Interviewer: The target is the ribonuclease VapC from Treponema, with this sequence: MGTFLMLYLCDTCILIDYLRGKLEAQQKLQQDREQGLGMSSVTYMELMVGALNKREAGIIKKAFSDFEIVEISETISIKAKHLIEKYTKSHGLLIPDALIASTALELGLPLYTTNIKDFRFITDLILA

The starting minibinder is: GYEELLERLRELAAEYGISIVDGEPEITGEIDDDPDVKDEALNAFFDVAEAIIEDPNLTFAEQMELLGLVFHVKEAYLQ

Folding the sequences together gives this model.
Amino acid sequence: MGTFLMLYLCDTCILIDYLRGKLEAQQKLQQDREQGLGMSSVTYMELMVGALNKREAGIIKKAFSDFEIVEISETISIKAKHLIEKYTKSHGLLIPDALIASTALELGLPLYTTNIKDFRFITDLILA
Amino acid sequence: GYEELLERLRELAAEYGISIVDGEPEITGEIDDDPDVKDEALNAFFDVAEAIIEDPNLTFAEQMELLGLVFHVKEAYLQ
């Protein structure tokens, strides 16, 4: 999608850490925000599902209003199917993570996550 | 501004039994389990969060520090 340069894609755990004031996430994202940051629409949906109510969801939406939200394209969906076929029985890869990883792979972007073990086995995926 | 919103959050948290010490919320008072009281507390915390987001005088760093505190206080309150 688009011609915008994004520095990396942020996984759900990173954005939760950022909201909670975790020092590492805050320092890195604040340092890098002006260069363009993004999230998968899966991450966006997970943030909305995790909100206590609609009011909190609105607060979270506004807090990340400068992030690009990358939609699930046909090619991303196809990549996610292949990742699931390859890794779900061997490494326990779950559907949200497959879609997030596929988004990073399709765009050629590093994925920033604290859940290294959930992604490190995916070939060609660069972790930020 | 930052100091005004931080003090507003500290005062609000204390009203609901939570002290903020060195950026960490601690339960130091009684937490009322009445659902109506919990709703009032949550709405008050969200009032502060919205004020933080809408304050044009905060830097992004200040905004996220204060939002982080609100979320920590809310989570401590709801545990």

Designer: All structures and binding outcomes here are predictions from modeled complexes, not measurements.

Interviewer: How does the binder fare with F46T+H72Y?

Designer: Predicted affinity falls sharply. Binder F46 lies against target R55, E56 and I59, while binder H72 hydrogen-bonds to the backbone of target R20. The variant cannot be placed reliably. Threonine probably covers too little of that surface, though either change could be responsible.

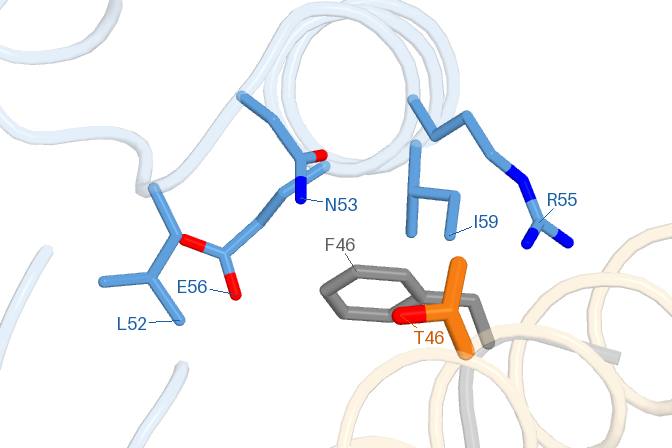
F46T, with the old side chain gray, the new one orange, and target residues including R55, E56 and I59 blue. Dashes in these pictures mark polar contacts in a single prediction; the text counts only contacts that most of the models share.

Interviewer: What about N43E+A49W?

Designer: It is far inferior by the score. Binder E43 trades hydrogen bonds with target R55 for a salt bridge, and W49 reaches beyond target I59 to L19 and E56. Contacts shift elsewhere too, so the bulky tryptophan may disturb the fit.

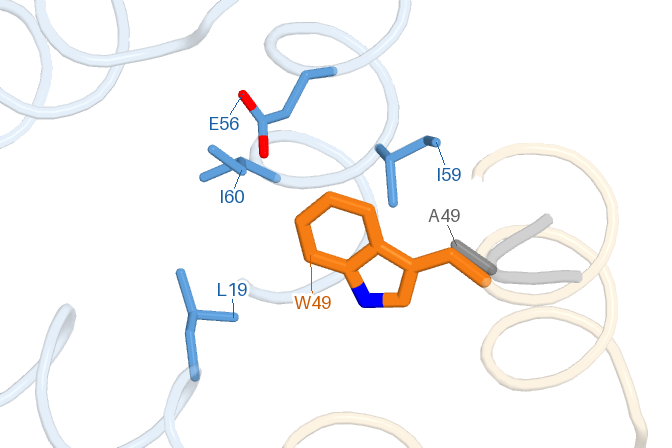
A49W with target L19, E56, I59 and I60.

Interviewer: And E65L+L78W?

Designer: That is computed to be unfavorable. Binder position 65 only grazes target Q26 either way, and W78 loses leucine's faint contact with target L52. The hydrogen bond from binder H72 to target R20 also disappears, which may contribute.

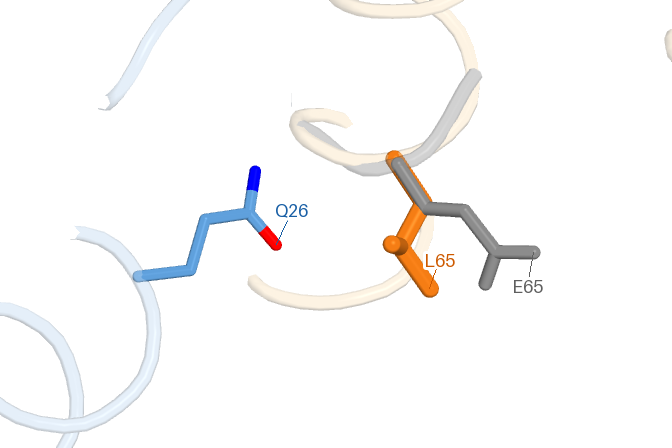
E65L with target Q26.

Interviewer: What does D22Y+F71D do?

Designer: It is predicted to be strongly deleterious, and no dependable complex emerges. Binder D22 sits in a loop without steady target contact, whereas F71 rests on target L19, I59 and I60. Putting a charge against that hydrophobic patch is the likelier cause.

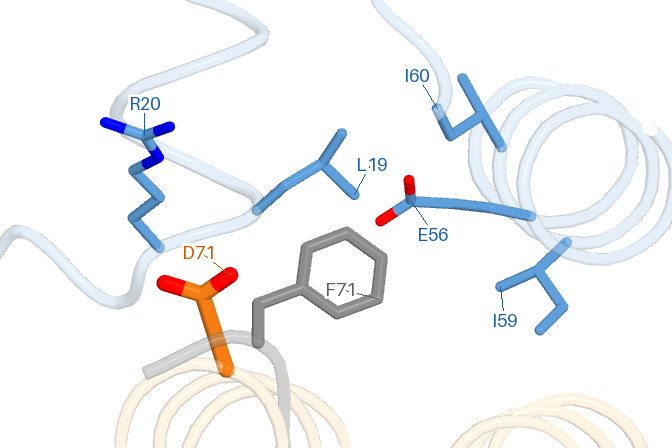
F71D with target L19, R20, E56, I59 and I60.

Interviewer: How about L42Q+E54Q?

Designer: Predicted affinity falls a long way. Binder position 42 still meets target L52, and 54 still skims target K62, so the contacts don't explain it. Polar glutamine may be a poorer partner for the target's leucine.

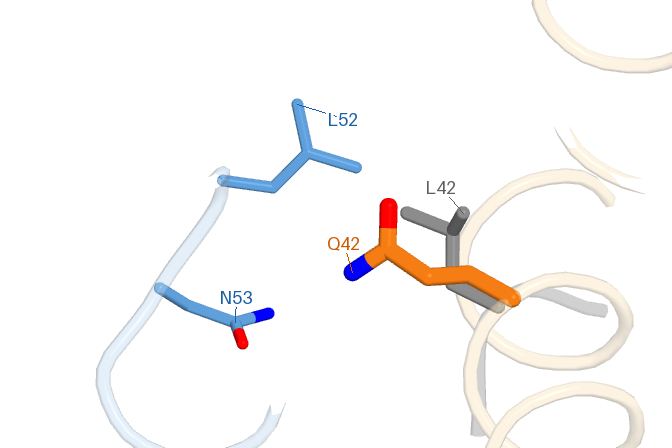
L42Q with target L52 and N53.

Interviewer: What comes of A61L+L67Y?

Designer: The pair is computed to be very unfavorable. Binder position 61 stays marginal, near target Q30. Y67 presses against target L19 and I59, where leucine only brushed L19 and A63. Meanwhile binder I53 loses target I59 and binder F71 loses target L19, suggesting that tyrosine displaces its neighbors.

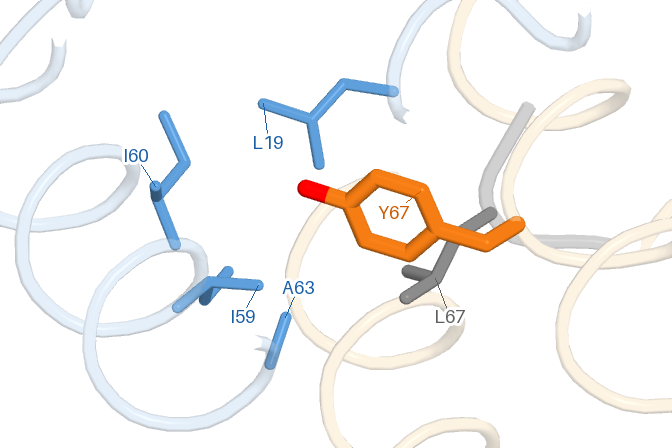
L67Y with target L19, I59, I60 and A63.

Interviewer: And the round with E50D+F60L?

Designer: Predicted affinity rises, and this replaces the starting design as the running best. The shorter binder D50 leaves target I59 but forms salt bridges with both R55 and K62. Binder L60 settles against target R33, where phenylalanine only grazed Q30. Either change could supply the gain.

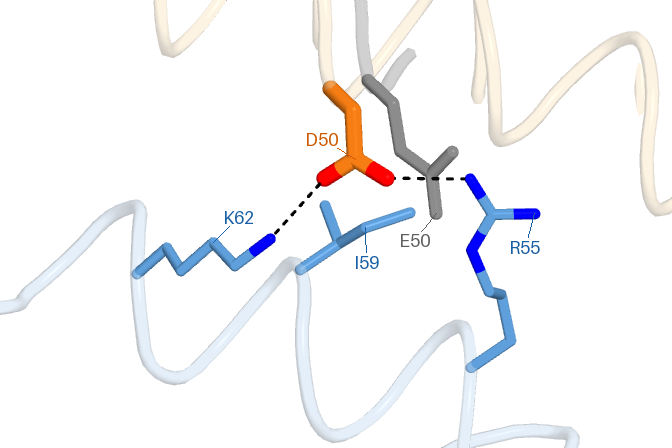
E50D with target R55, I59 and K62.

Interviewer: From there, what does D47N+D50E give?

Designer: It is inferior by the score. Binder N47 keeps a hydrogen bond to target R55 in place of a salt bridge, and E50 returns to target I59 while losing K62. This basic patch seems to prefer the two aspartates.

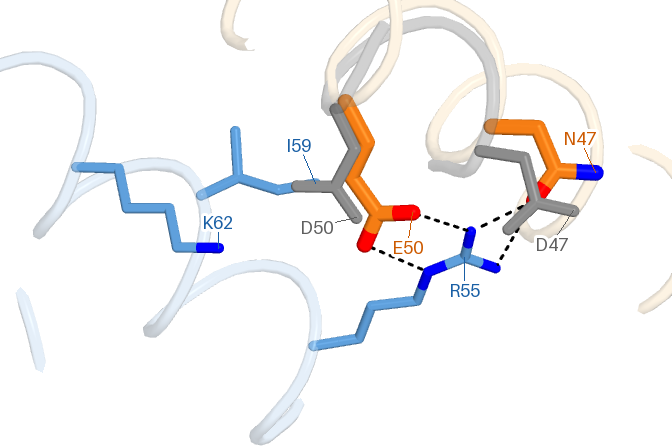
D47N+D50E with target R55, I59 and K62.

Interviewer: What happens with M64F+E75L?

Designer: It is predicted to be beneficial, and both changes carry forward. Binder M64 touched target Y18 and L19; the new ring fits among target Y18, L29, Q30, R33, A63, F64 and F67. Filling that largely hydrophobic pocket plausibly outweighs the salt bridges lost between binder position 75 and target R20, which L75 still touches, and between binder D50 and target K62.

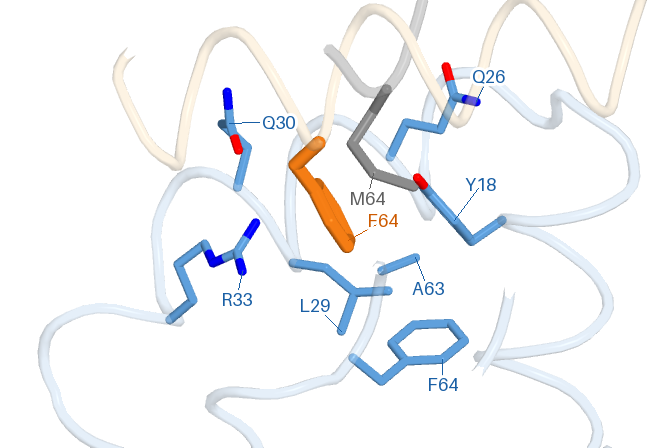
M64F with target Y18, L29, Q30, R33, A63 and F64.

Interviewer: And A49P+F71L?

Designer: Predicted affinity falls steeply, with no trustworthy placement. Binder A49 faces target I59 from the second helix, which proline could kink. In the third helix, leucine probably cannot match the reach of F71 across target Y18, L19, E56, I59 and I60.

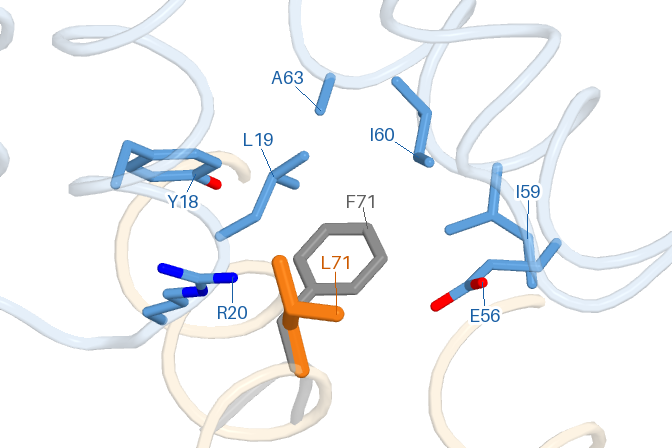
F71L laid onto the earlier design's pose, with target Y18, L19, E56, I59 and I60.

Interviewer: How does F64Y+L67F compare?

Designer: By the score, it is far inferior to the running best. Binder Y64 hydrogen-bonds to target R33 but loses L29, A63, F64 and F67, as though the pocket rejects its hydroxyl. Binder F67 spreads from target A63 onto Y18, L19 and I59, possibly crowding out binder I53.

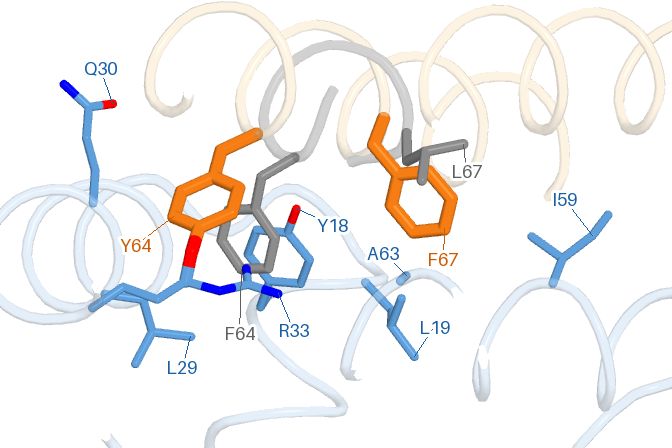
F64Y+L67F with target Y18, L19, L29, R33, I59 and A63.

Interviewer: What about L67N+H72T?

Designer: That is computed to be highly unfavorable, and the binder's position becomes uncertain. Binder L67 offered a nonpolar surface to target A63, and H72 leaned on target R20 and G21. Polar asparagine and shorter threonine may each undo that support.

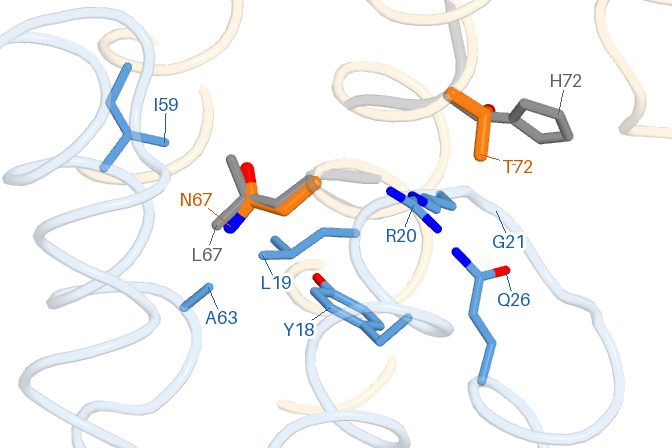
L67N+H72T laid onto the earlier design's pose, with target L19, R20, G21 and A63.

Interviewer: And L60P+L75E?

Designer: It is superior by the score and becomes the running best. Binder position 60 only brushes target R33 before and after, and 75 stays against target R20, where glutamate offers a complementary charge. New hydrogen bonds join the binder's G68 backbone to target Q26, and binder H72 to the target's G21 backbone, so the benefit may be indirect.

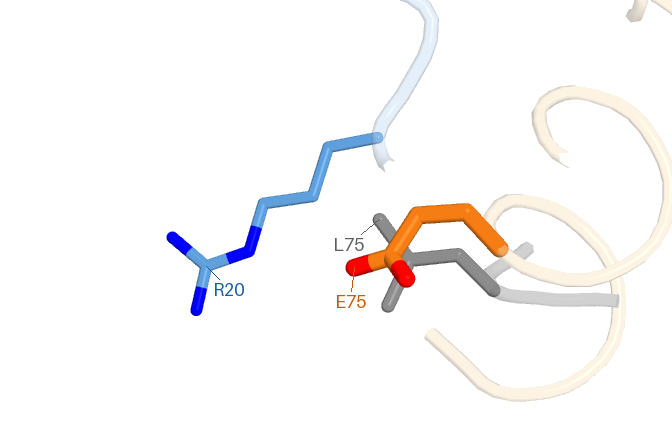
L75E with target R20.

Interviewer: What follows from P60F+F64A?

Designer: Predicted affinity falls heavily. Binder F60 engages target Q30 and R33, but A64 reaches only target Y18 and Q26. Vacating the pocket probably costs more than those new contacts return.

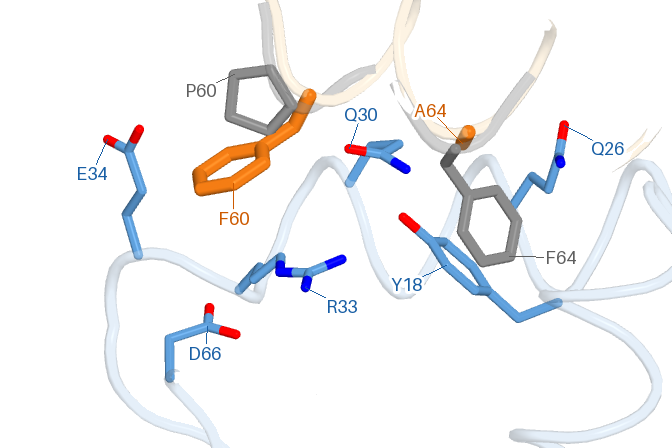
P60F+F64A, with the old binder laid onto the new pose, beside target Y18, Q26, Q30 and R33.

Interviewer: How does F71S+L78K do?

Designer: It is predicted to be severely deleterious, leaving no credible arrangement. Binder L78 hardly reaches target L52, so suspicion falls on position 71, where small, polar serine would leave target L19, I59 and I60 uncovered.

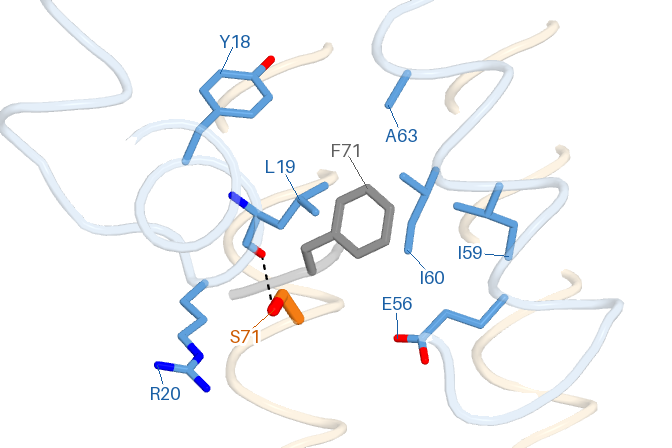
F71S with target Y18, L19, E56, I59 and I60.

Interviewer: And I53Q+Q63W?

Designer: Predicted affinity falls. Binder Q53 swaps nonpolar contact with target I59 for a hydrogen bond to its backbone. Binder W63 lies on target K62 and A63, where glutamine scarcely reached K62. However, binder F64 and F71 both lose contacts, which may outweigh those additions.

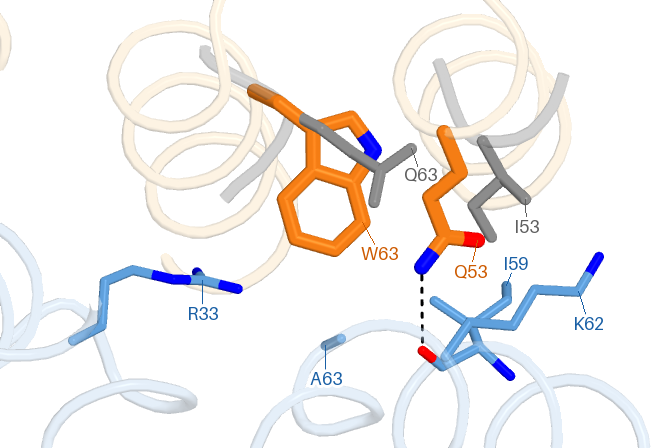
I53Q+Q63W with target R33, I59, K62 and A63.

Interviewer: What is the result of F64L+E65P?

Designer: It is computed to be strongly unfavorable. Binder L64 retains only target Y18 and Q30, apparently underfilling the pocket. Position 65 remains peripheral, but proline may distort the helix, and backbone hydrogen bonds from binder A61 and G68 to the target vanish.

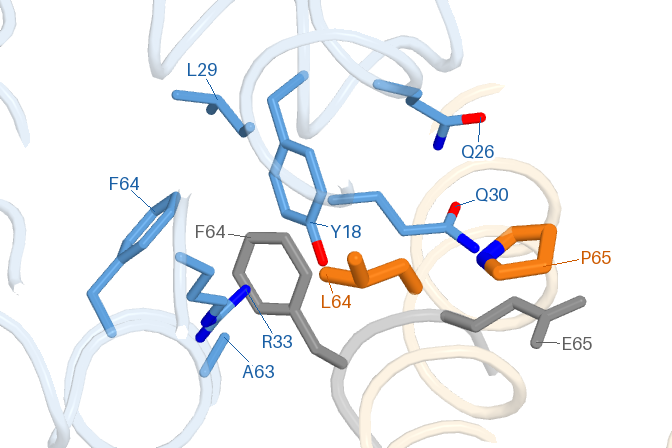
F64L+E65P with target Y18, Q26, L29, Q30 and R33.

Interviewer: How about P60L+F71Y?

Designer: That is far inferior by the score. Binder L60 makes no lasting contact, where proline brushed target R33. Binder Y71 gains a hydrogen bond to target E56 but leaves Y18 and I60, and binder F64 loses part of its pocket. Satisfying the hydroxyl may pull the ring out of place.

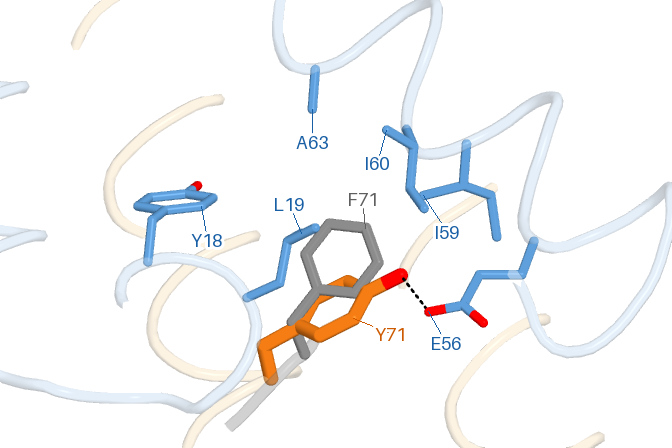
F71Y with target Y18, L19, E56, I59 and I60.

Interviewer: And E24K+L78M?

Designer: It is predicted to be neutral, so the running best stays. Binder E24 and L78 only graze target L23 and L52, respectively, and neither replacement holds a steady contact. Those faint contacts appear dispensable.

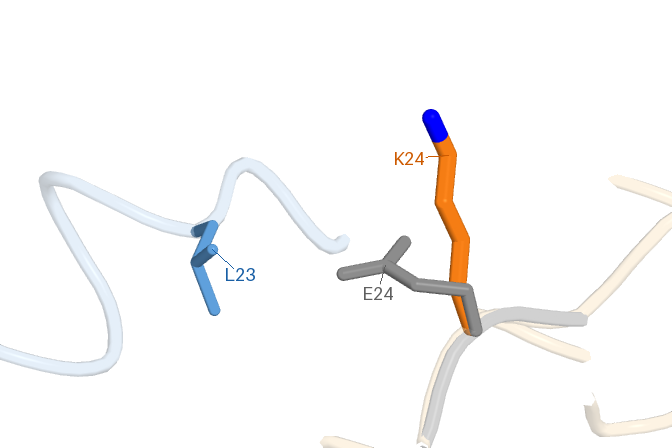
E24K with target L23.

Interviewer: Which design is best overall?

Designer: The one carrying E50D+F60P+M64F, whose predicted affinity is far above the start's, with a confidently modeled interface: GYEELLERLRELAAEYGISIVDGEPEITGEIDDDPDVKDEALNAFFDVADAIIEDPNLTPAEQFELLGLVFHVKEAYLQ

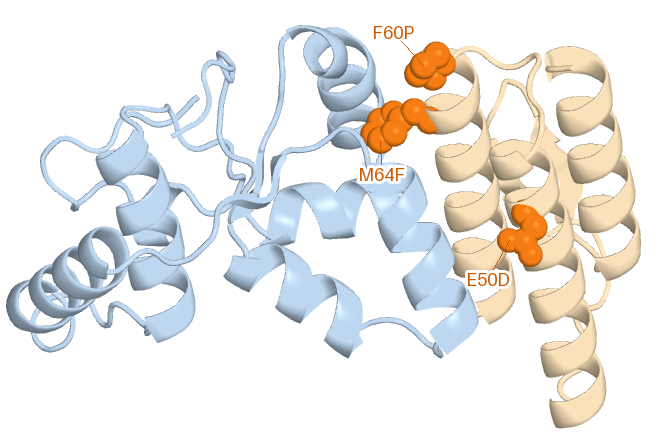
The final complex, with the target pale blue, the binder pale orange and side chains that differ from the start as orange spheres.

Interviewer: What does this target want from a binder?

Designer: The predictions favor two phenylalanines on the binder's third helix: F64 in the pocket around target Y18, L29 and F67, and F71 over target L19, I59 and I60. Nearby, they favor a modest nonpolar L67 against target A63, with H72 beside target G21.

On the second helix, they favor hydrophobic L42, F46, A49 and I53 along target L52 and I59, with polar N43 and acidic D47 and D50 around target R55.

Because the changes come in pairs, individual roles remain inferences. Still, the predictions argue against smaller or more polar residues at binder positions 46, 64 and 71, including tyrosine at the latter two, and against bulky rings at 49 or 67, even when these add contacts.